The site addressed here poses a mixed chemical problem. On this face of the toxin-activating lysine-acyltransferase from Xanthomonas, an enzyme of the family that switches on bacterial toxins by attaching fatty acyl groups to their lysines, nonpolar side chains such as M106, L113, F98, F124, V139 and V144 lie among a crowd of arginines, including R26, R110, R135, R142 and R143. A binder has to cover the first group without leaving the second unanswered. The target sequence was as follows: MELPRLDALHRELGYAAFLNARISERATYPIGSLRAWVEPAILMRQARFVFDEAGQVIGYYTWAYLAHDIAERYIKKDILVLELAEWCEGNSLWIIDFVALSGAVMKVVRAFLSDMNGCADFNFLSRSRNGTVQRSMRVQGRRVTEVLNAY

The starting point was a 94-residue minibinder: MRRRRDEEEFEEIGEIAAAFAVDDLDEPGGEVEMPLNRAELRGMIRFLRRFGYISDEDAEEYLRLADEVSDDPDETVRVVLYLEDGRLRLRVEN

The predicted pose of the binder on its target:
Amino acid sequence: MELPRLDALHRELGYAAFLNARISERATYPIGSLRAWVEPAILMRQARFVFDEAGQVIGYYTWAYLAHDIAERYIKKDILVLELAEWCEGNSLWIIDFVALSGAVMKVVRAFLSDMNGCADFNFLSRSRNGTVQRSMRVQGRRVTEVLNAY
Amino acid sequence: MRRRRDEEEFEEIGEIAAAFAVDDLDEPGGEVEMPLNRAELRGMIRFLRRFGYISDEDAEEYLRLADEVSDDPDETVRVVLYLEDGRLRLRVEN
Repeated sequence: MELPRLDALHRELGYAAFLNARISERATYPIGSLRAWVEPAILMRQARFVFDEAGQVIGYYTWAYLAHDIAERYIKKDILVLELAEWCEGNSLWIIDFVALSGAVMKVVRAFLSDMNGCADFNFLSRSRNGTVQRSMRVQGRRVTEVLNAY
Repeated sequence: MRRRRDEEEFEEIGEIAAAFAVDDLDEPGGEVEMPLNRAELRGMIRFLRRFGYISDEDAEEYLRLADEVSDDPDETVRVVLYLEDGRLRLRVEN
């Protein structure tokens, strides 16, 4: 096991823990959620941590390339976790997590869009305010659309 | 032509920012603040209306507030999303 790679993993998990602890809803999540949803993304090199000009971590996002059947299960909440291989199995780009401190949302969004660099075809889940209904969203050609609920 | 193209891009940024920002609102009393230029603010308001986070009436009021913001894309205002009685609200602070 390579020490520099292990050090990078521990550092980035630390950033994720730091950020999640500062967002009230996320601060109550089981610590195992970092192992289930952040660690695989870091290992696959599908996590991006964003820093302010002083070098303070202010947010991150993670992504996966899902096969169609996995994306359908993800939308339906049929998946507790993704297996490591499922993170890059298909052609459908999904933003799995998007985390930003208050006041930093636009910096993280701009970093994300800069990293996309003309690739404006991605999907994500968004929560309704009541917390019980999620929407599947897709961005294509600069417009956000709902990726339907029909099955 | 360049102004119209830039404005569409800023509106897209505002829509995407709104989509991620609504996931960060906590109960009770959570606030998410963002510096937005006018086009980004308009995009955010339209996203919130389109997906039912705010009423058409509130969206029209917020769009009127946005019309008073400078159209210089390098000038931003402090926009705050928050919950009031379980309903999403928006205010602009100078």

Its first helix placed I13, I16, A17, A19 and F20 against nonpolar parts of the target, while D23 and D26 made polar contacts. A short strand followed, with M34 and L36 on the target's M106, and then a second helix, in which E40 paired with the target's R110 and F47 and F51 lay against V144. All structures and outcomes described here were computed: the effect of each substitution was inferred from a structure prediction model, and none was measured.

The first variant combined P28N, near the end of helix 1, with F47M, in helix 2. Its predicted effect relative to the starting design was positive. P28 had made no steady contact, and N28 only grazed the target's I23 and A100; at position 47, both phenylalanine and methionine packed against V144. Elsewhere, the binder's E27 gained a salt bridge with the target's R26 and F20 reached V109, while F51 lost R135 and M137. Because the two substitutions were made together, neither can be given the credit. P28N/F47M became the parent sequence.

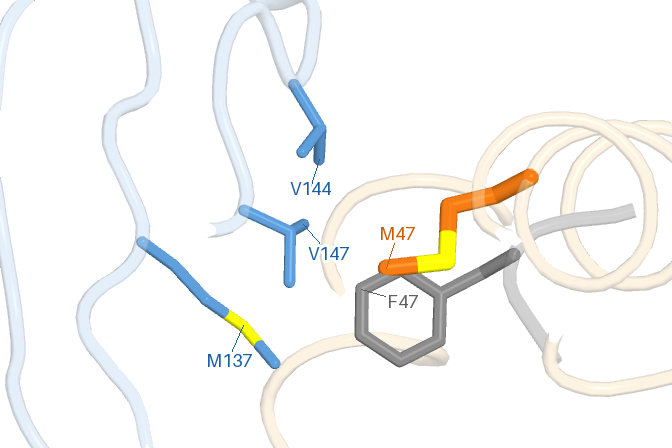
Close-up of F47M, with the old side chain in gray, the new one in orange and the target's M137, V144 and V147 in blue. Only one of the repeated predictions is pictured each time, with dashes for its possible hydrogen bonds; some don't hold up in repeat predictions, and the text doesn't count them.

The next variant carried F20S, in the middle of helix 1, and P35H, in strand 1. It was a far poorer predicted binder than the parent sequence. F20 had sat among the target's F98, V109, F112, F122 and F124, and P35 had rested on M106. The model no longer placed the variant with confidence, so its new contacts cannot be read. A small, polar serine would probably fill a greasy, aromatic pocket badly, but the pair does not show how much of the loss belonged to P35H. The parent sequence was kept.

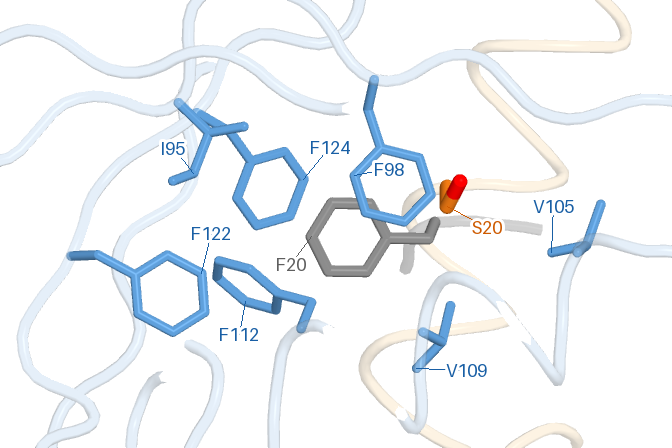
Close-up of F20S, with the target's I95, F98, V105, V109, F112, F122 and F124.

N28Q and F51Y were then tried together, one near the end of helix 1 and the other in helix 2, and the modelled interaction was essentially unchanged. Q28 packed on the target's I23 and its side chain hydrogen-bonded to the backbone of A100, where N28 had only grazed both. Y51 kept the packing of F51 on V144, E146 and V147 and added a side-chain hydrogen bond to the backbone of V144. Against these gains, I16 lost its contact with R142 and A19 its contact with F124, which may be why the extra polar contacts brought no visible benefit. The parent sequence stayed as it was.

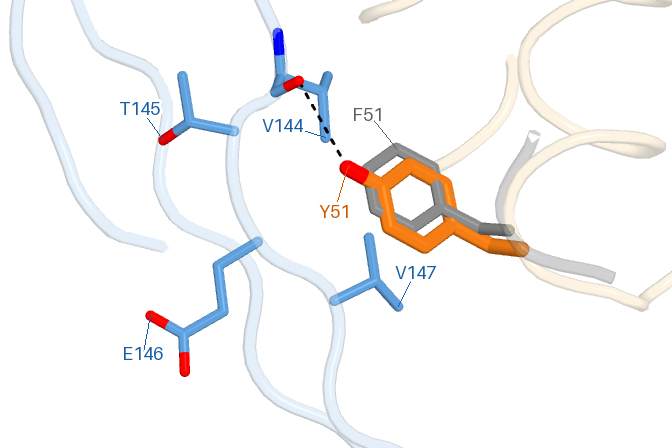
Close-up of F51Y, with the target's V144, T145, E146 and V147.

E27Q changed a residue near the end of helix 1, and its predicted effect was negative. E27 had packed on the target's R26 and formed a salt bridge with it. Q27 made only marginal contacts with several residues, among them R26, R127 and R129, and the binder's E12 also lost its packing on R143. Glutamine is close to glutamate in size but carries no charge, so the lost attraction to R26 is the likeliest reason. E27 was retained.

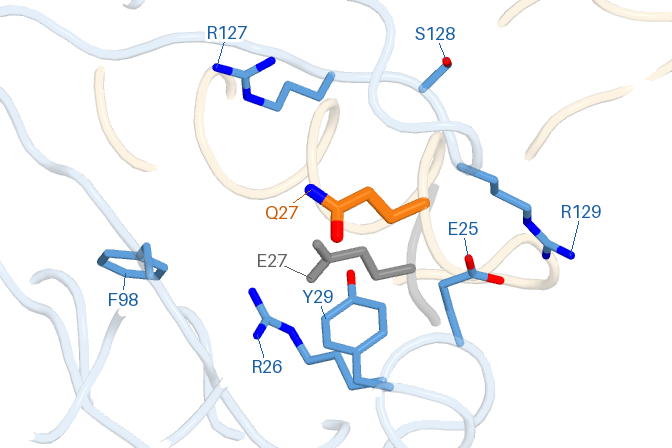
Close-up of E27Q, with the target's E25, R26, Y29, F98, R127, S128 and R129.

With E15R, the charge at a mid-helix 1 position was reversed, and the modelled interaction became much weaker. In the parent sequence, E15 had formed a salt bridge with the target's R143, packed on R143 and V144, and hydrogen-bonded through its side chain to the backbone of V144. The variant gave no reliable arrangement from which to read replacements. An arginine here would probably have been repelled by R143 where glutamate had been attracted. E15 stayed.

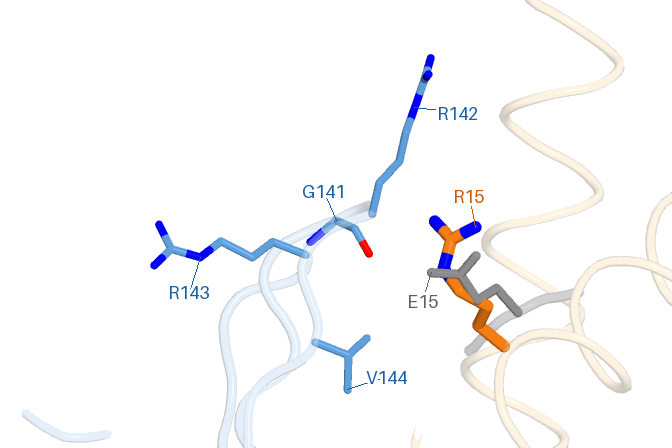
Close-up of E15R, with the target's G141, R142, R143 and V144.

D26H, toward the end of helix 1, left the predicted binding about level with that of the parent sequence. D26 had formed a salt bridge with the target's R135. H26 gave that up, but its side chain hydrogen-bonded to the backbone of R127 and packed on S128 and R129. F51 regained contact with R135 and M137, while P35 lost M106. One set of polar contacts seems to have stood in for another. D26 was kept.

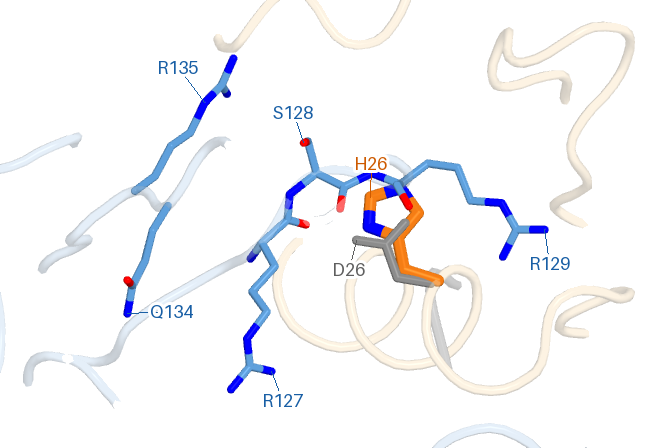
Close-up of D26H, with the target's R127, S128, R129, Q134 and R135.

F20L returned to the middle of helix 1, this time as a single substitution, and it was a far poorer predicted binder than the parent sequence. F20 had touched the target's F98, V109, F112, F122 and F124; L20 kept only F98 and F124. New contacts from D26 to S126 and from N28 to I23 did not make up for this. Leucine is nonpolar too, so greasiness alone was apparently not enough: the smaller, non-aromatic side chain probably left part of the pocket unfilled. F20 remained in the parent sequence.

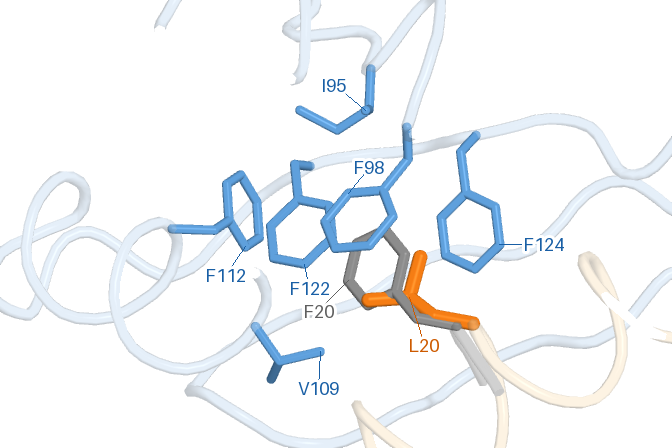
Close-up of F20L, with the target's I95, F98, V109, F112, F122 and F124.

A17R, in helix 1, was paired with L36F, in strand 1, and the predicted effect was strongly negative. In the parent sequence, A17 and L36 had both packed on the target's M106. No trustworthy pose came out for the variant, so its contacts cannot be compared. A long, charged arginine would be expected to sit poorly where a small alanine had met a methionine, though this pair alone could not separate the two substitutions. Neither was carried forward.

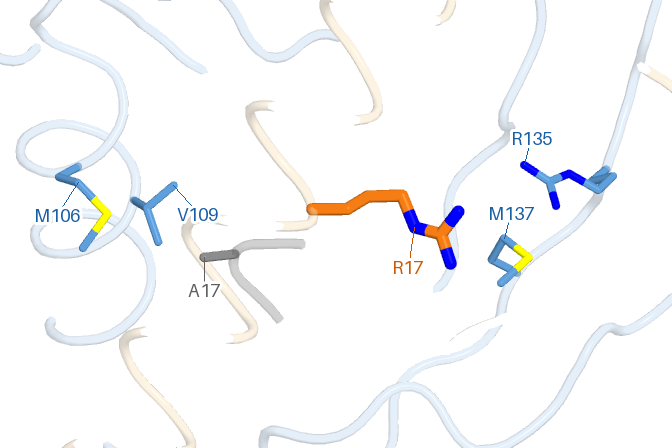
Close-up of A17R, with the target's M106, V109, R135 and M137.

L36F was next tested without its former partner, and the modelled interaction was weaker than that of the parent sequence. Leucine and phenylalanine both packed on the target's M106, so the listed contacts do not account for the loss; the larger ring may simply have fitted less well. The drop was smaller than the one seen for A17R/L36F, which suggests that A17R did further harm there. L36 was retained.

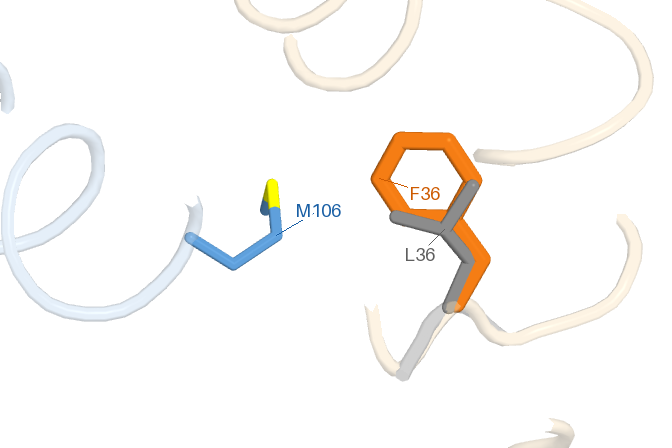
Close-up of L36F, with the target's M106.

D24S replaced an acidic residue in helix 1 with a small, neutral one, and the result was a better predicted binder. The position itself hardly met the target: D24 had grazed A100 and V105, and S24 grazed only V105. The neighboring D23 gained a salt bridge with the target's R135 while losing its packing on S126. That new pairing may have contributed, but the direct contacts of residue 24 explain little. D24S joined P28N and F47M in the parent sequence.

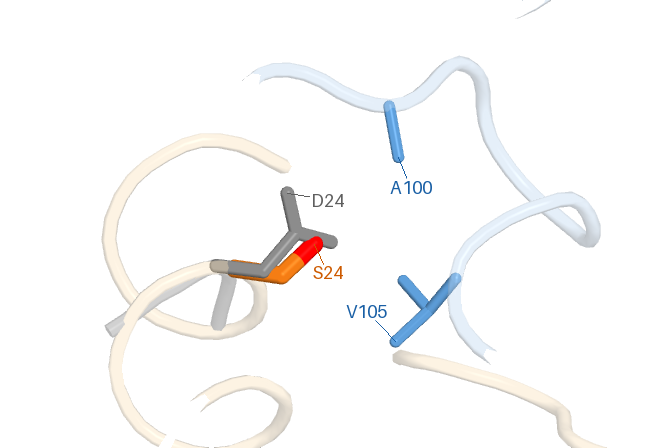
Close-up of D24S, with the target's A100 and V105.

F51M, in helix 2, was examined against this updated parent sequence, and its predicted effect was positive. F51 had packed on the target's V144, T145, E146 and V147. M51 packed on R135 and V147, and its backbone hydrogen-bonded to N149. Around it, F20 reached M137, V22 reached R135 and R50 reached V147, although E15 lost its contacts with V144. A flexible, nonpolar methionine may have settled into this mixed surface more easily than a rigid ring. F51M was carried forward.

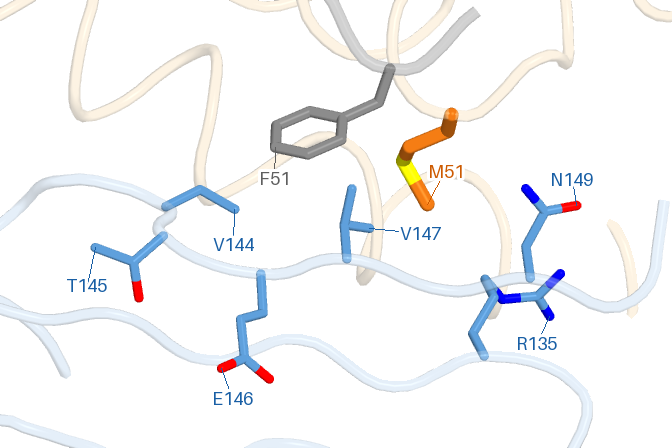
Close-up of F51M, with the target's R135, V144, T145, E146, V147 and N149.

In the variant Y53T, a large aromatic residue in the loop after helix 2 gave way to a small polar one, with no real change in predicted binding. Y53 had hydrogen-bonded to the target's R135 and packed on R135 and N149; T53 made no steady contact with the target. The loss of all these contacts at so little cost suggests that they contributed little to the prediction. Y53 was kept.

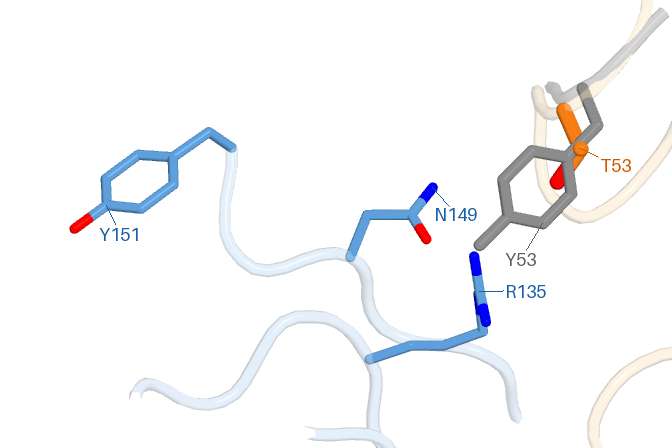
Close-up of Y53T, with the target's R135, N149 and Y151.

D23Q removed a negative charge from helix 1, and the variant was predicted to bind about as well as the parent sequence. D23 had packed on the target's F124, hydrogen-bonded to S126 and formed a salt bridge with R135. Q23 packed on S126, and its side chain hydrogen-bonded to the backbone of F98. M51 lost its backbone hydrogen bond to N149 as well. A neutral but still polar side chain seems to have been an adequate substitute. D23 stayed in place.

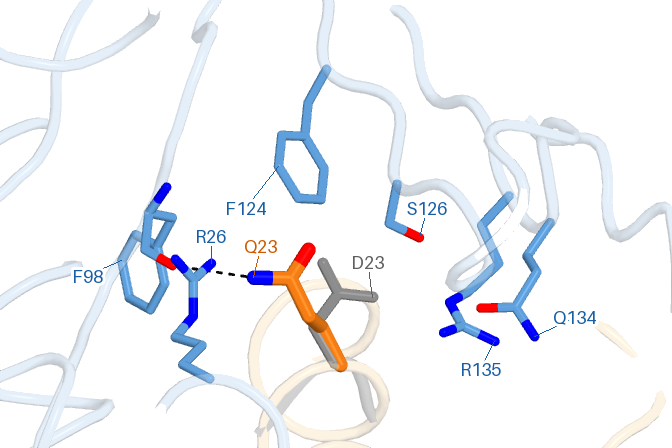
Close-up of D23Q, with the target's R26, F98, F124, S126, Q134 and R135.

M51Q put a polar side chain of similar length at the helix 2 position, and the modelled interaction became weaker. Where M51 had packed on the target's R135 and V147, Q51 packed on V144 and V147 and hydrogen-bonded through its side chain to the backbone of V144. E15 regained a salt bridge with R143, but F20 lost M137 and D23 lost its salt bridge with R135. The simplest reading is that glutamine's polarity suited the valines less well than methionine did. M51 was retained.

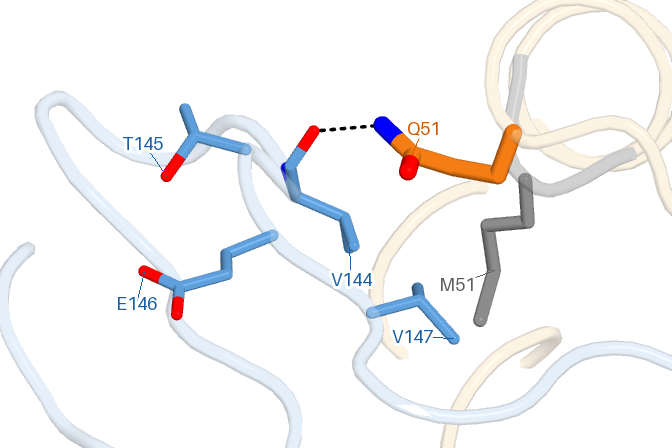
Close-up of M51Q, with the old binder laid onto the new pose and the target's V144, T145, E146 and V147.

A21G trimmed a small residue in helix 1 to a smaller one, and the predicted effect was neutral. Both alanine and glycine only grazed the target's V105. Other contacts shifted modestly: E15 formed a salt bridge with R143, M34 packed on V105, and I16 lost R142. Since so little side chain was removed from a place with so little contact, a flat result is unsurprising. A21 was kept.

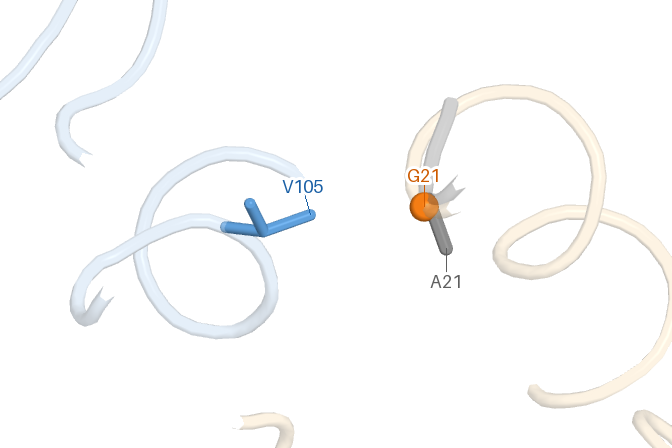
Close-up of A21G, with the target's V105.

D23F placed a large nonpolar ring at the helix 1 position, and it was a poorer predicted binder than the parent sequence. The packing of D23 on the target's F124, its hydrogen bond to S126 and its salt bridge with R135 were all replaced by packing on S126 alone. F20 also lost M137, and Y53 lost N149. Phenylalanine cannot make side-chain polar contacts of the kind aspartate had made, which probably explains the decline. D23 remained.

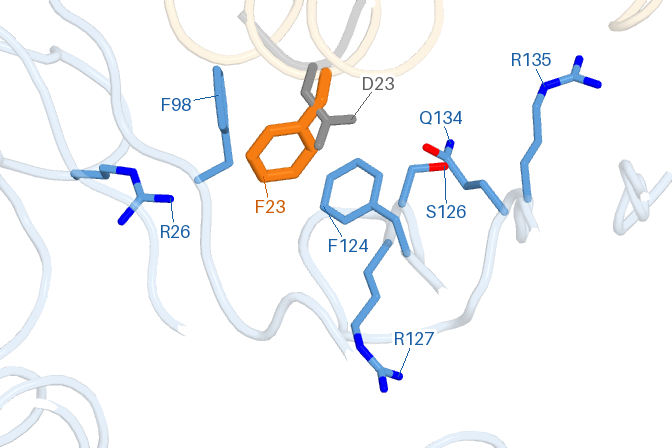
Close-up of D23F, with the target's R26, F98, F124, S126, R127, Q134 and R135.

E9R reversed a charge near the start of helix 1, and predicted binding stayed about the same. E9 had formed a salt bridge with the target's R142; R9 instead put like charge close to it. E12 also lost its salt bridge with R142, and I16 its packing there, while P35 gained a backbone hydrogen bond to R110. Such a reversal would be expected to cost something, and the contacts do not show why it did not. E9 was kept.

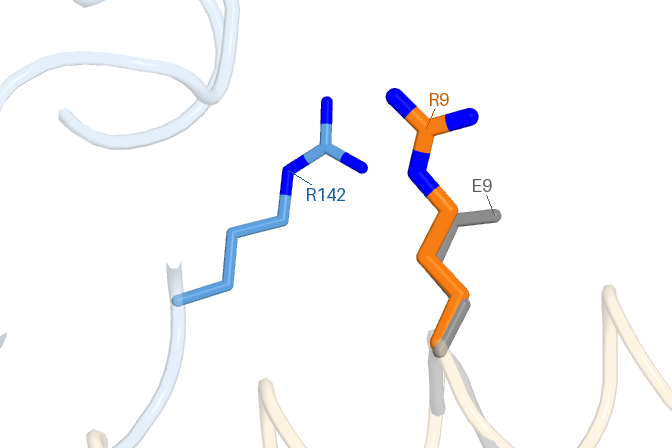
Close-up of E9R, with the target's R142.

Y53L substituted a nonpolar side chain in the loop after helix 2, and the modelled interaction was again much the same as the parent's. Y53 had hydrogen-bonded to the target's R135 and packed on R135 and N149, whereas L53 packed on N149 alone. E12 lost its salt bridge with R142, and M51 its backbone hydrogen bond to N149. Neither the tyrosine's polar group nor its ring seems to have been needed. Y53 was left in place.

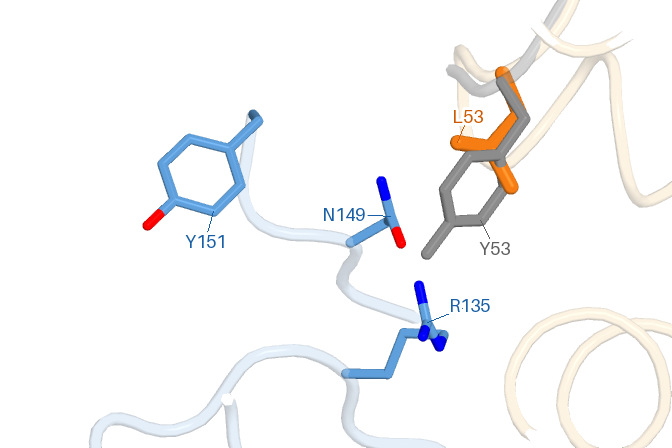
Close-up of Y53L, with the target's R135, N149 and Y151.

The best design overall was therefore the starting minibinder with D24S/P28N/F47M/F51M, a far better predicted binder than the original: MRRRRDEEEFEEIGEIAAAFAVDSLDENGGEVEMPLNRAELRGMIRMLRRMGYISDEDAEEYLRLADEVSDDPDETVRVVLYLEDGRLRLRVEN

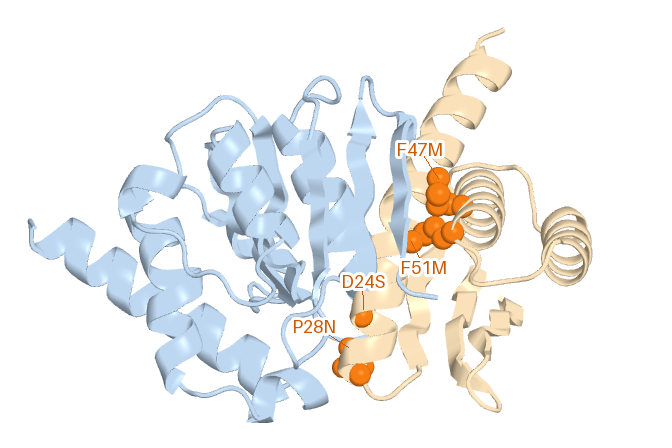
The whole complex, with the target in pale blue, the binder in pale orange and the side chains that differ from the starting design as orange spheres.

Taken together, the predictions favored a binder that set a nonpolar ridge on the target's greasy patch and acidic side chains beside its arginines. Position 20 carried the most evident weight. It called for phenylalanine among the target's F98, V109 and F124: leucine alone was strongly unfavorable, and serine failed just as badly, though alongside P35H. Against M106, the predictions favored leucine over phenylalanine at position 36, and probably a small residue at 17, where arginine was tried only together with L36F. At position 51, near V144 and V147, methionine was preferred to phenylalanine and to glutamine; tyrosine, tested with N28Q in an earlier parent sequence, had brought no gain over phenylalanine.

Among the charged positions, glutamate was favored at 15, facing R143, and at 27, facing R26. Position 23 needed a polar side chain more than a charged one, since glutamine matched aspartate and phenylalanine did not. Serine was favored over aspartate at 24, for reasons the contacts only hint at. The benefit of P28N/F47M could not be divided between its two parts.

Positions 9, 21, 26 and 53 tolerated the changes tried, which makes them reasonable places to adjust other properties. The predictions advised most clearly against shrinking the aromatic residue at 20 and against placing positive charge at 15. The neutral result of E9R showed, however, that like charge near an arginine was not penalized everywhere. Whether any of these designs binds the enzyme remains to be tested.